Researcher: The target is a histidine-containing phosphotransfer protein from Corchorus olitorius, possibly one domain of it. Proteins of this family pass phosphoryl groups along signalling relays. The binder is a minibinder of 63 residues. These are the two starting sequences.

Target sequence: MEEEGLVDHRLAKVHSMKENSGPFFFATTLSTFCHDSAETLRDLTQALGQIVINYKELEELCIKMRRAASCIGGCRMVNACHELWRAFQNRSSRERCVTALNTTKQEFLLLQEKMDTLVELEKRIITH

Starting binder sequence: PSFLDRAPYIFFRPLVEYLAREVKNGTITREEAIAEFDDMADFLPDGDRDYFRERLKDLLARQ

A model of the two together, with the target as the first chain:
């Protein structure tokens, strides 16, 4: 259940695009997504820790992360980002926003684990 | 200009080029390519989706 449905059909398409984008496209793209998403999750955590919550800043970070997750087919993370964005849009209490953020972090960690595995497999294909 | 800011361009520019190549190779039809694009791009804002769809159509027309 934990790993069920972490990705959708878009990820396979991203892999196929290495035929015209080069052998490192898939691994580089997934690694960069994970790095920037982890950074964004840290930024969201810090922003929610402030005395005054800047909901507009939180919405913008969440939209960018949701869009990038959509591109690589991270559909569970997309859903978590959507619920997080809704919490920010509704100006929800800090507690509710933190709960939604923790769910997004959990989904990201599961997705990252899968992405790390796929990147390692891709590197083995490239290097023999 | 982080990866997250540029993600739609990073993915959809190579995607439309890939789909056009698949049509040229005979793997899929023009109709299948446009349908696949629309399916992949359903989350994009209309302006971005229209931009990339027109790019795909232009590539297909040059074949």
């Amino acid at each position: 259940m934990e790993e069920e449905g972490l990705v959708d059909h878009r990820l396979a398409k991203v892999h196929s695009m290495k035929e015209n984008s080069g052998p490192f496209f898939f691994a580089t793209t997934l690694s960069t997504f994970c790095h920037d998403s982890a950074e964004t999750l840290r930024d969201l955590t810090q922003a929610l820790g402030q005395i005054v919550i800047n909901y507009k800043e939180l919405e913008e970070l969440c939209i960018k992360m949701r869009r990038a997750a959509s591109c690589i087919g991270g559909c569970r993370m997309v859903n978590a980002c959507h619920e997080l964005w809704r919490a920010f849009q509704n100006r929800s209490s800090r507690e509710r926003c933190v709960t939604a953020l923790n769910t997004t972090k959990q989904e990201f960690l599961l997705l990252q684990e899968k992405m790390d595995t796929l990147v390692e497999l891709e590197k083995r294909i490239i290097t023999h | 200009p982080s990866f997250l800011d540029r993600a739609p361009y990073i993915f959809f520019r190579p995607l439309v080029e890939y789909l056009a190549r698949e049509v040229k190779n005979g793997t899929i039809t023009r109709e299948e390519a446009i349908a696949e694009f629309d399916d992949m791009a359903d989350f994009l804002p209309d302006g971005d989706r229209d931009y990339f769809r027109e790019r795909l159509k232009d590539l297909l027309a040059r074949q």

Researcher: What does the site look like, and how does the starting design sit on it?

Modeller: The site is a helical surface with a greasy middle and a charged rim. In the middle, the binder's Phe11 touches the target's Val14, Thr29, Cys71 and Ile72, and its Leu15 lies on Lys13 and Met17. Around the edge, the binder's Asp5, Glu36 and Asp42 form salt bridges with the target's Lys64, Lys13 and Arg10. The binder's Phe3 reaches Thr29, Thr32 and Phe33, while its Phe43 covers Arg10, Arg67, Ser70 and Cys71. All of this, the structures and the verdicts on binding alike, is computed by a structure prediction model; no assay has measured any of it.

Researcher: Start with asparagine in place of Leu4 and tyrosine in place of Phe43. Will the target be bound less tightly after these changes?

Modeller: Yes, less tightly, by prediction, so the starting design remains the running best. Leu4 touches the target's Asp36, Thr40, Lys64 and Met65; Asn4 keeps Lys64 and hydrogen-bonds to Thr40, but gives up the rest. Tyr43 loses Arg10 and Cys71, touching Arg66, Ser70 and Val78 instead, and its backbone hydrogen-bonds to Arg67. A likely reason is that polar groups replace greasy contact, though the pair can't be separated.

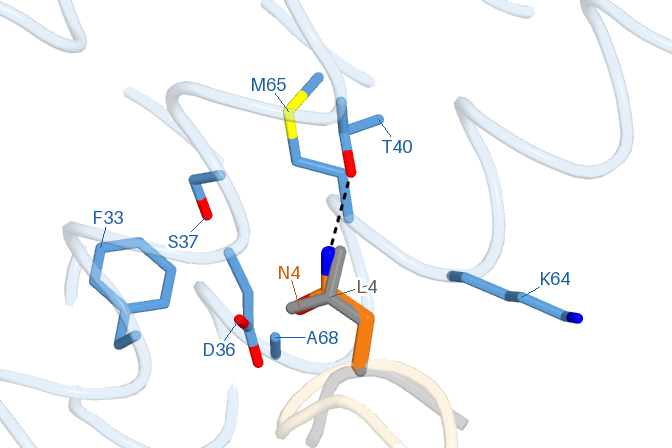
Close-up of asparagine in place of Leu4, with the old side chain gray, the new one orange and target residues including Asp36, Thr40, Lys64 and Met65 blue. Each close-up shows one of several predicted models, with close polar atoms joined by dashes; only those that persist from model to model count as bonds in the text.

Researcher: Next, leucine in place of Phe11 together with glycine in place of Leu15. Suppose both were present. Would this binder become a poorer binder of the target?

Modeller: Yes, a much poorer one is predicted, and neither change is kept. The model finds no placement it can trust, so there are no new contacts to read. What is at stake is the greasy middle: Phe11 on Val14, Thr29, Cys71 and Ile72, and Leu15 on Lys13 and Met17. Glycine has no side chain to replace Leu15's contacts, which may contribute, but the two changes came together.

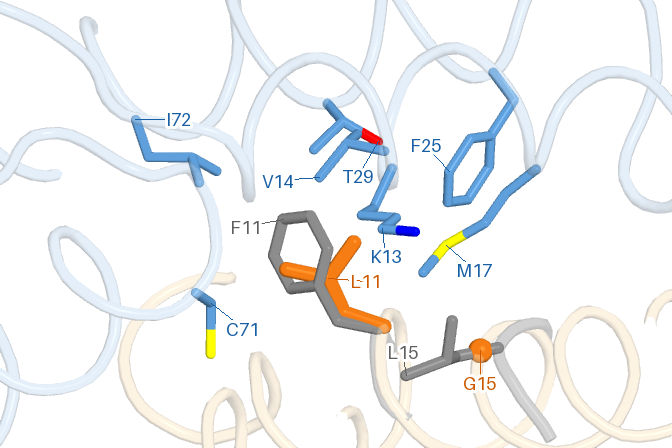
Close-up of leucine in place of Phe11 and glycine in place of Leu15, beside the target's Val14, Met17, Thr29 and Cys71.

Researcher: What about alanine in place of Leu4 with isoleucine in place of Asp39? Does this pair weaken binding?

Modeller: Yes, and by a wide margin in the prediction; the starting design still stands. Again the binder has no dependable placement. Before the change, Leu4 reaches Asp36, Thr40, Lys64 and Met65 on the target, while Asp39 hydrogen-bonds to His9 and its backbone to Arg10. Alanine is much smaller than leucine, and isoleucine's side chain cannot hydrogen-bond, so both swaps plausibly cost something. How much each costs is unknown.

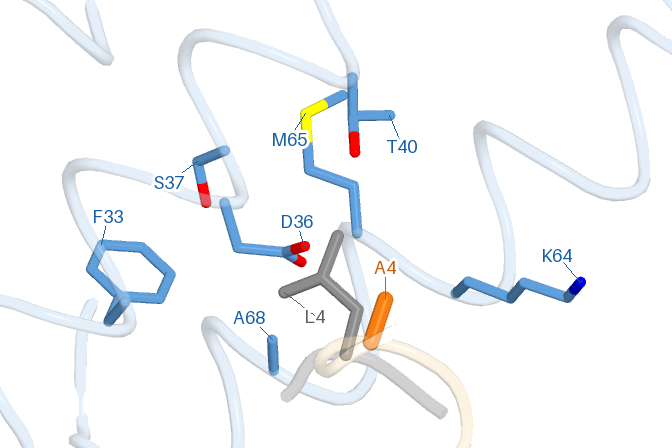
Close-up of alanine in place of Leu4, near the target's Asp36, Thr40, Lys64 and Met65.

Researcher: Now a single change in a loop: glycine in place of Pro45. What's its likely effect?

Modeller: Likely a gain in binding, by prediction, so Gly45 is carried forward into a new running best. Pro45 rests on the target's Arg67, and glycine, lacking a side chain, gives that contact up. Elsewhere, the binder's Pro14 now touches Phe25. Perhaps the more flexible glycine lets the loop settle more easily, but the contacts alone don't establish that.

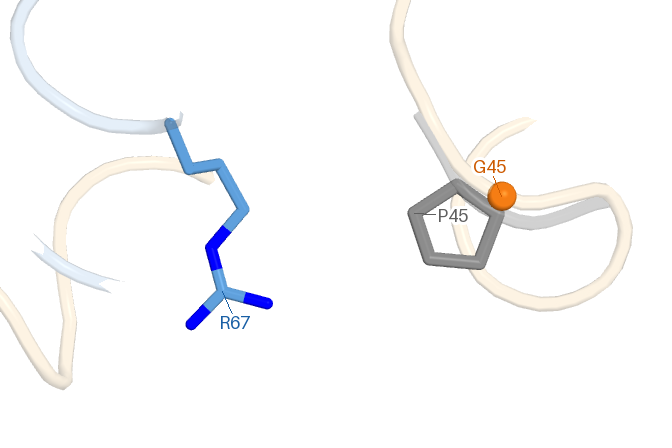
Close-up of glycine in place of Pro45, beside the target's Arg67.

Researcher: On that background, take asparagine in place of Phe3. Comment on whether it favours or disfavours binding to the target.

Modeller: It strongly disfavours predicted binding, and Phe3 stays. The phenylalanine lies against the target's Thr29, Thr32, Phe33 and Asp36, with a backbone hydrogen bond to Asp36. Asn3 only grazes Asp36. The likely reason is lost greasy surface: in this pose, a small polar side chain doesn't replace the aromatic ring. Phe11 also shifts, leaving Thr29 and Ile72 for Met17.

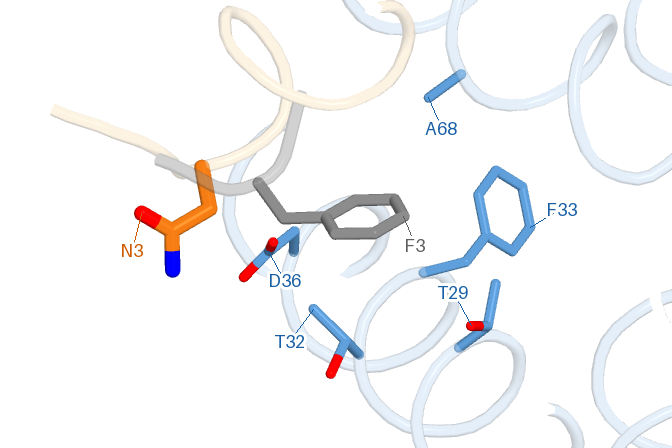
Close-up of asparagine in place of Phe3, with the target's Thr29, Thr32, Phe33 and Asp36.

Researcher: Try the same asparagine in place of Phe3, now with arginine in place of Glu22. Would this variant be preferred over the running best for engaging the target?

Modeller: No, the running best is predicted to bind better, and it is kept. Asn3 now hydrogen-bonds to Asp36 but still misses Thr29, Thr32 and Phe33. Glu22 sits near the target's Glu19, an unfavourable pairing of like charges; Arg22 exchanges it for another, near Lys13. A new salt bridge between the binder's Asp48 and Arg67 doesn't rescue the design. The lost aromatic contact again looks like a plausible part of the cost.

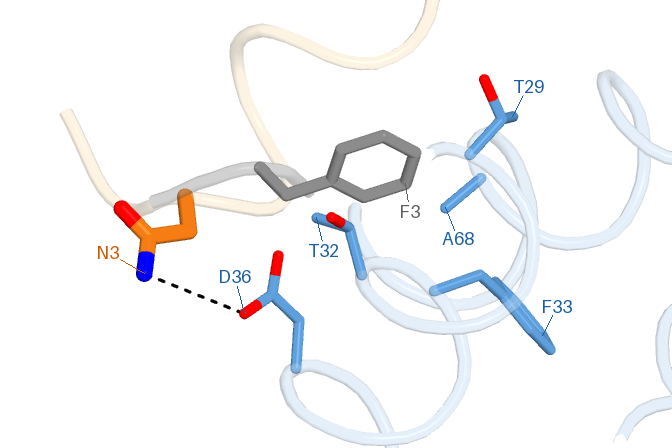
Close-up of asparagine in place of Phe3 in the design that also carries arginine at position 22, with the target's Thr29, Thr32, Phe33 and Asp36.

Researcher: Back to the first helix, with valine in place of Phe11 and histidine in place of Pro14. Will the target be bound less tightly after these changes?

Modeller: No, more tightly, according to the prediction, and both changes join Gly45 in the running best. Val11 is smaller and keeps only Cys71 of Phe11's contacts. His14 does more than Pro14 did: besides Phe25 it touches Met17 and Ser21, and it hydrogen-bonds to Ser21. Asp48 also forms a salt bridge with Arg67. Histidine's mix of ring and polar atoms may suit this mixed patch, though the gain belongs to the pair.

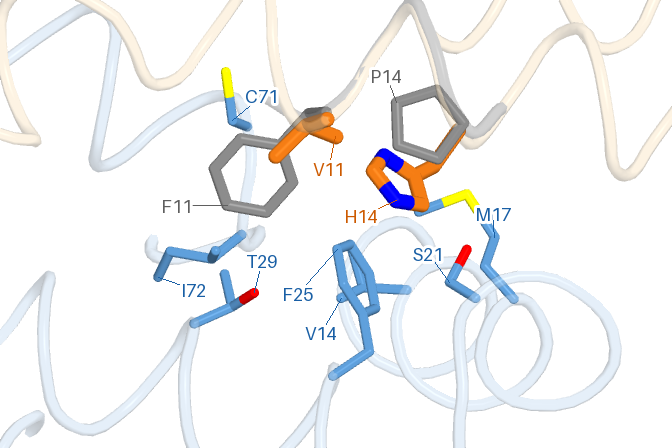
Close-up of valine in place of Phe11 and histidine in place of Pro14, with the target's Met17, Ser21, Phe25 and Cys71.

Researcher: One helical turn back from His14 is Ile10. Suppose arginine were present there. Would this binder become a poorer binder of the target?

Modeller: Yes, far poorer in the prediction, so Ile10 stays. Ile10 makes only light contact with the target's Phe25, yet with arginine the model no longer places the binder dependably. A long, charged side chain is probably a poor match for the greasy surroundings of Phe25. With a single change, the loss can be assigned to this position.

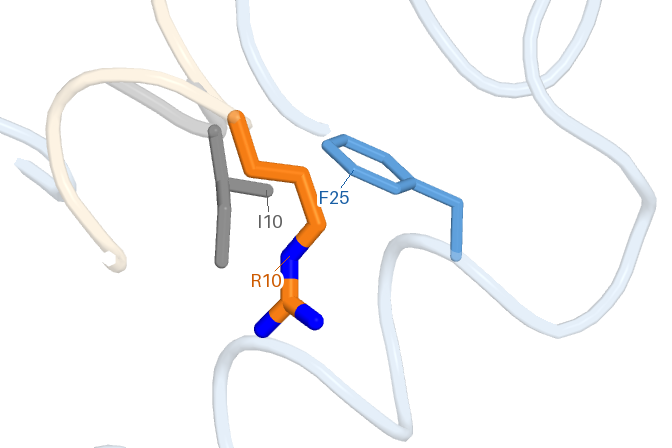
Close-up of arginine in place of Ile10, the variant laid onto the earlier design's pose, near the target's Phe25.

Researcher: Then tyrosine in place of Phe12. Does it weaken binding?

Modeller: Yes, severely, as modelled, and Phe12 is retained. Phe12 just brushes the target's Cys71, and Tyr12 actually touches it more fully. The salt bridge between Asp48 and Arg67 disappears, but the listed contacts don't explain so large a drop. The safe reading is only that this position tolerates the added hydroxyl poorly.

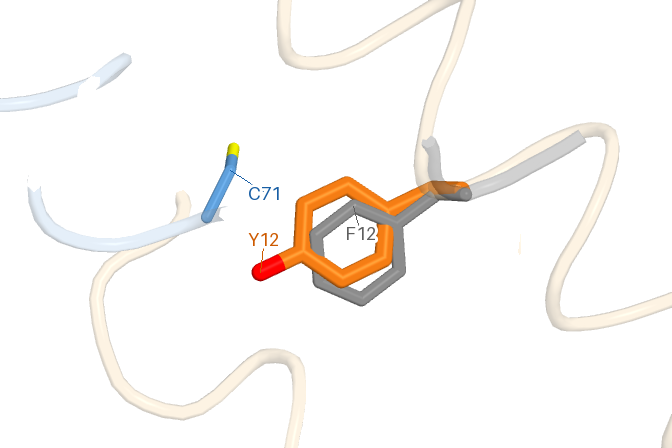
Close-up of tyrosine in place of Phe12, beside the target's Cys71.

Researcher: Consider leucine in place of His14 and tryptophan in place of Leu44. What's the likely effect?

Modeller: Likely a large loss in binding, so the running best is unchanged. No trustworthy placement emerges. His14 had touched Met17, Ser21 and Phe25 and hydrogen-bonded to Ser21; leucine could offer greasy contact but not that bond. Leu44 sits lightly by Arg67, where tryptophan is much bulkier. Losing the hydrogen bond may matter, but the two changes can't be told apart.

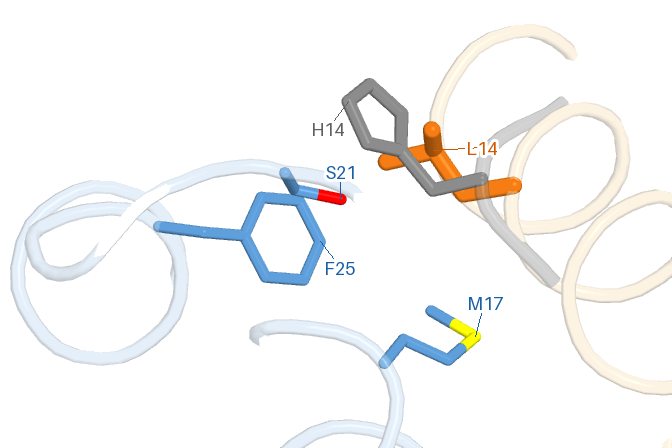
Close-up of leucine in place of His14, with the target's Met17, Ser21 and Phe25.

Researcher: Move to the second helix: methionine in place of Glu36 and lysine in place of Asp39. Comment on whether the pair favours or disfavours binding to the target.

Modeller: It disfavours predicted binding, and both acids stay. Glu36 forms a salt bridge with the target's Lys13; uncharged Met36 merely skims that lysine. Asp39 hydrogen-bonds to His9, with a backbone bond to Arg10, whereas Lys39 touches His9 without either bond. The simplest inference is that removing negative charge from this basic edge costs binding, with the share of each change unknown.

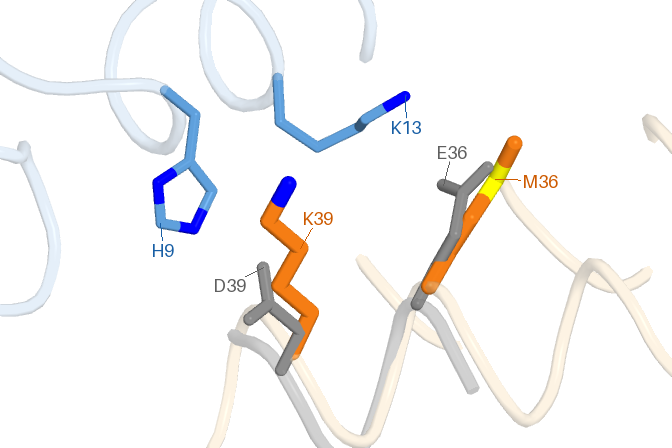
Close-up of methionine in place of Glu36 and lysine in place of Asp39, with the target's His9 and Lys13.

Researcher: At the binder's start, put aspartate in place of Ser2. Would this variant be preferred over the running best for engaging the target?

Modeller: No; neither is predicted to bind better, and Ser2 is kept. Both side chains make only marginal contact with the target's Asp36. Aspartate brings a like charge near that residue, but the contact is probably too slight for the swap to matter.

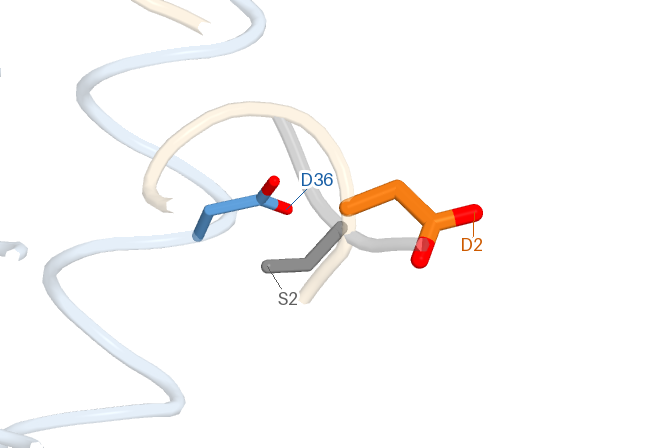
Close-up of aspartate in place of Ser2, near the target's Asp36.

Researcher: Return to Leu44, this time with glutamate in its place and nothing else altered. Will the target be bound less tightly?

Modeller: Yes, less tightly, by prediction, so Leu44 stays. Its light touch on Arg67 vanishes, and the whole binder shifts. Phe3 loses Thr32, Phe33 and its backbone bond to Asp36, while Ala7, Pro8 and Ile10 pick up Phe33, Ala68 and Phe25. An acid near an arginine might have looked attractive, but Glu44 makes no lasting contact. Why the pose moves isn't clear from the contacts.

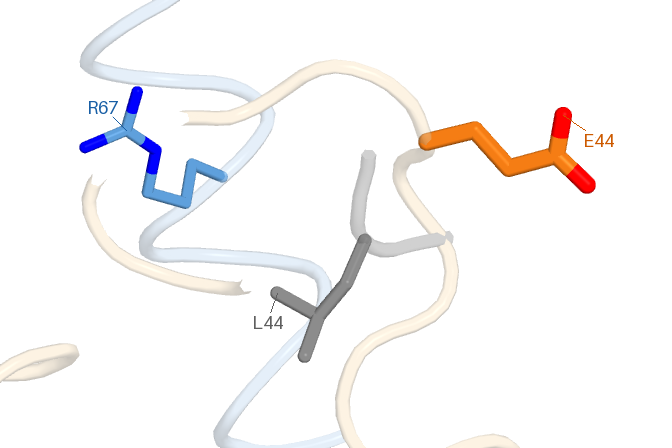
Close-up of glutamate in place of Leu44, near the target's Arg67.

Researcher: Again on the second helix, tyrosine in place of Glu36 and glutamate in place of Met40. Suppose both were present. Would this binder become a poorer binder of the target?

Modeller: Yes, a much poorer one in the prediction, and neither is adopted. The placement is unreliable. Glu36 had its salt bridge with Lys13, and Met40 lay on Arg10 and Lys13 with a backbone hydrogen bond to Arg10. Tyrosine can't supply Glu36's negative charge, a plausible part of the loss. Glu40 would put an acid near two basic residues, yet that doesn't save the pair.

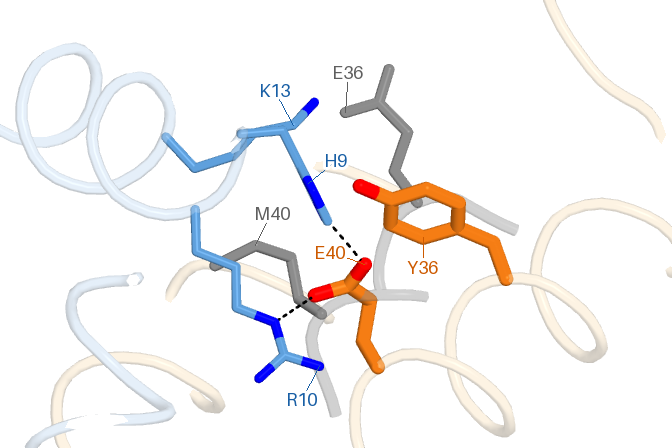
Close-up of tyrosine in place of Glu36 and glutamate in place of Met40, with the target's His9, Arg10 and Lys13.

Researcher: Now tyrosine in place of Leu15 with leucine in place of Phe43. Does this pair weaken binding?

Modeller: Yes, by a large predicted margin; the running best holds. Tyr15 still touches Lys13 and Met17, just as Leu15 did. Leu43 keeps Arg10 and Ser70 but loses Cys71, perhaps because it is smaller than phenylalanine. Arg21's hydrogen bond to the backbone of Glu19 and Met40's backbone bond to Arg10 also go. These losses fit the direction, but don't show which change is to blame.

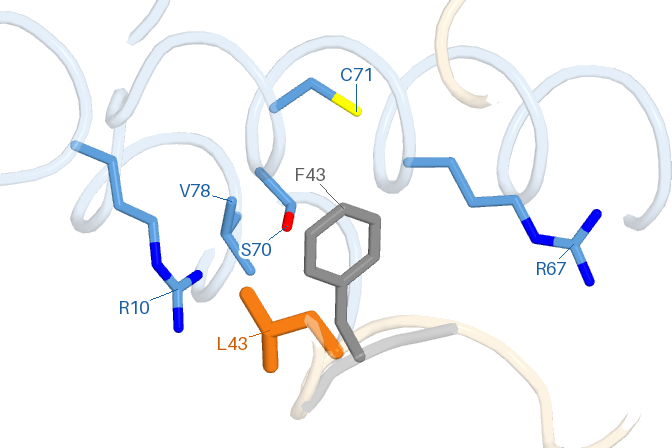
Close-up of leucine in place of Phe43, with the target's Arg10, Arg67, Ser70 and Cys71.

Researcher: Bring back asparagine in place of Phe3, now with serine in place of Asp5. What's the likely effect on the current background?

Modeller: Likely a gain in binding, by prediction, and both changes are carried forward. Phe3's contacts with Thr29, Thr32 and Phe33 go, as does Asp5's salt bridge with Lys64; Asn3 and Ser5 touch the target only lightly. But the pose shifts. The binder's Arg6 now touches Thr32 and forms a salt bridge with the target's Asp36, and Ala7 meets Phe33. These new contacts may compensate for the old ones. Asparagine at position 3 lost in two earlier designs, so its effect seems to depend on context.

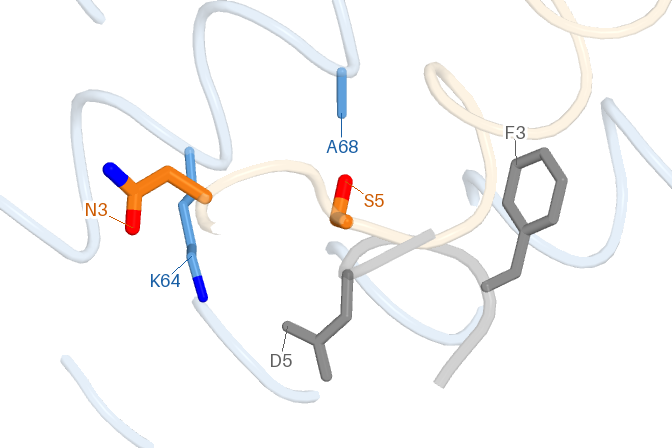
Close-up of asparagine in place of Phe3 and serine in place of Asp5, the old binder laid onto the new pose, with the target's Lys64 and Ala68.

Researcher: From there, aspartate in place of Glu36 and glutamine in place of Met40. Comment on whether they favour or disfavour binding to the target.

Modeller: They do neither, as far as the prediction shows, so Glu36 and Met40 remain. The binder's new Asp36 keeps the salt bridge with the target's Lys13, and Gln40 keeps its backbone bond to Arg10 and its contact with Lys13. Asp39 loses its hydrogen bond to His9 without a visible net penalty. Preserving the negative charge at position 36 may explain much of the tolerance.

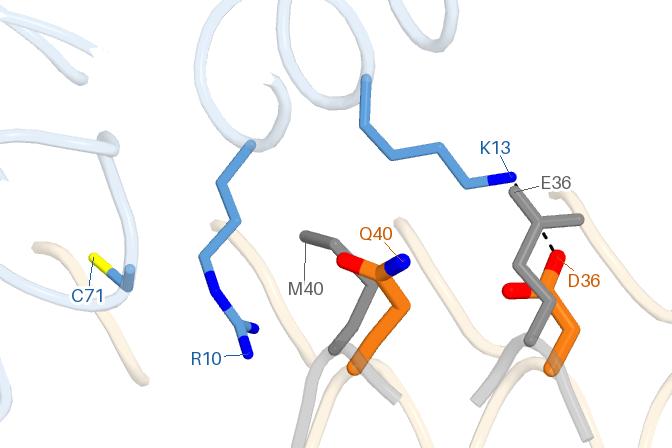
Close-up of aspartate in place of Glu36 and glutamine in place of Met40, with the target's Arg10, Lys13 and Cys71.

Researcher: And arginine in place of both Ile10 and Glu22? Would this variant be preferred over the running best for engaging the target?

Modeller: No, the running best is predicted to bind far better, and it stands. Ile10 now rests firmly on Phe25, while Glu22 has no steady contact with the target. With both arginines the placement is again undependable. Arg10 alone caused a similar collapse on the earlier background, so a charged side chain beside Phe25 is a reasonable suspect; Arg22's part is unresolved.

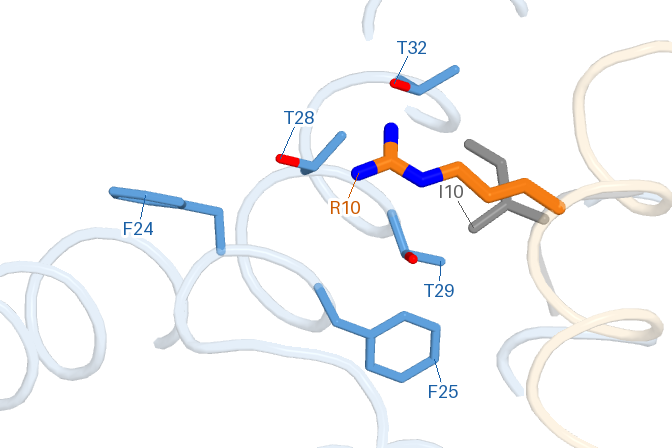
Close-up of arginine in place of Ile10, the variant laid onto the earlier design's pose, with the target's Phe25, Thr29 and Thr32.

Researcher: That was the last change. Which design is the overall best?

Modeller: The one carrying Asn3, Ser5, Val11, His14 and Gly45. It is predicted to bind far better than the starting design, with a confidently modelled interface.

Final binder sequence: PSNLSRAPYIVFRHLVEYLAREVKNGTITREEAIAEFDDMADFLGDGDRDYFRERLKDLLARQ

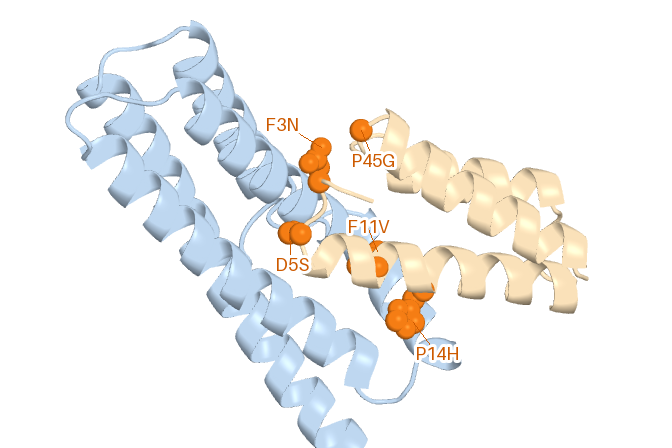
The whole final complex, target pale blue and binder pale orange, with the side chains that differ from the start shown as orange spheres.

Researcher: So what does this target want from a binder?

Modeller: The predictions favor a first helix with a greasy face. Ile10 belongs against Phe25, and arginine there fails both alone and in company. Val11 suits Val14 and Cys71 in the final design, and Leu15 covers Met17; replacements at 15 lost only in pairs, so that lesson is less certain. His14 fits Ser21 and Phe25, offering both ring and polarity. Phe12 should stay, though its contacts don't say why.

On the second helix, the predictions favor an acid at position 36 to pair with Lys13: glutamate and aspartate both serve, while methionine and tyrosine appeared in losing pairs. Asp39 is a sensible partner for His9 and Arg10, but its side-chain bond isn't indispensable. Position 40 accepts methionine or glutamine. In the following loop, Asp42 pairs with Arg10, though it was never varied, and Phe43 is the best choice seen for covering Arg10, Arg67, Ser70 and Cys71. Leu44 is better than glutamate, and glycine at 45 better than proline.

The binder's first residues depend on the pose. Phe3 helps in the original one; Asn3 with Ser5 works in the shifted one, where Arg6 meets the target's Asp36. Avoid charge beside Phe25 and loss of the acid facing Lys13, and don't judge a change by its own contacts alone.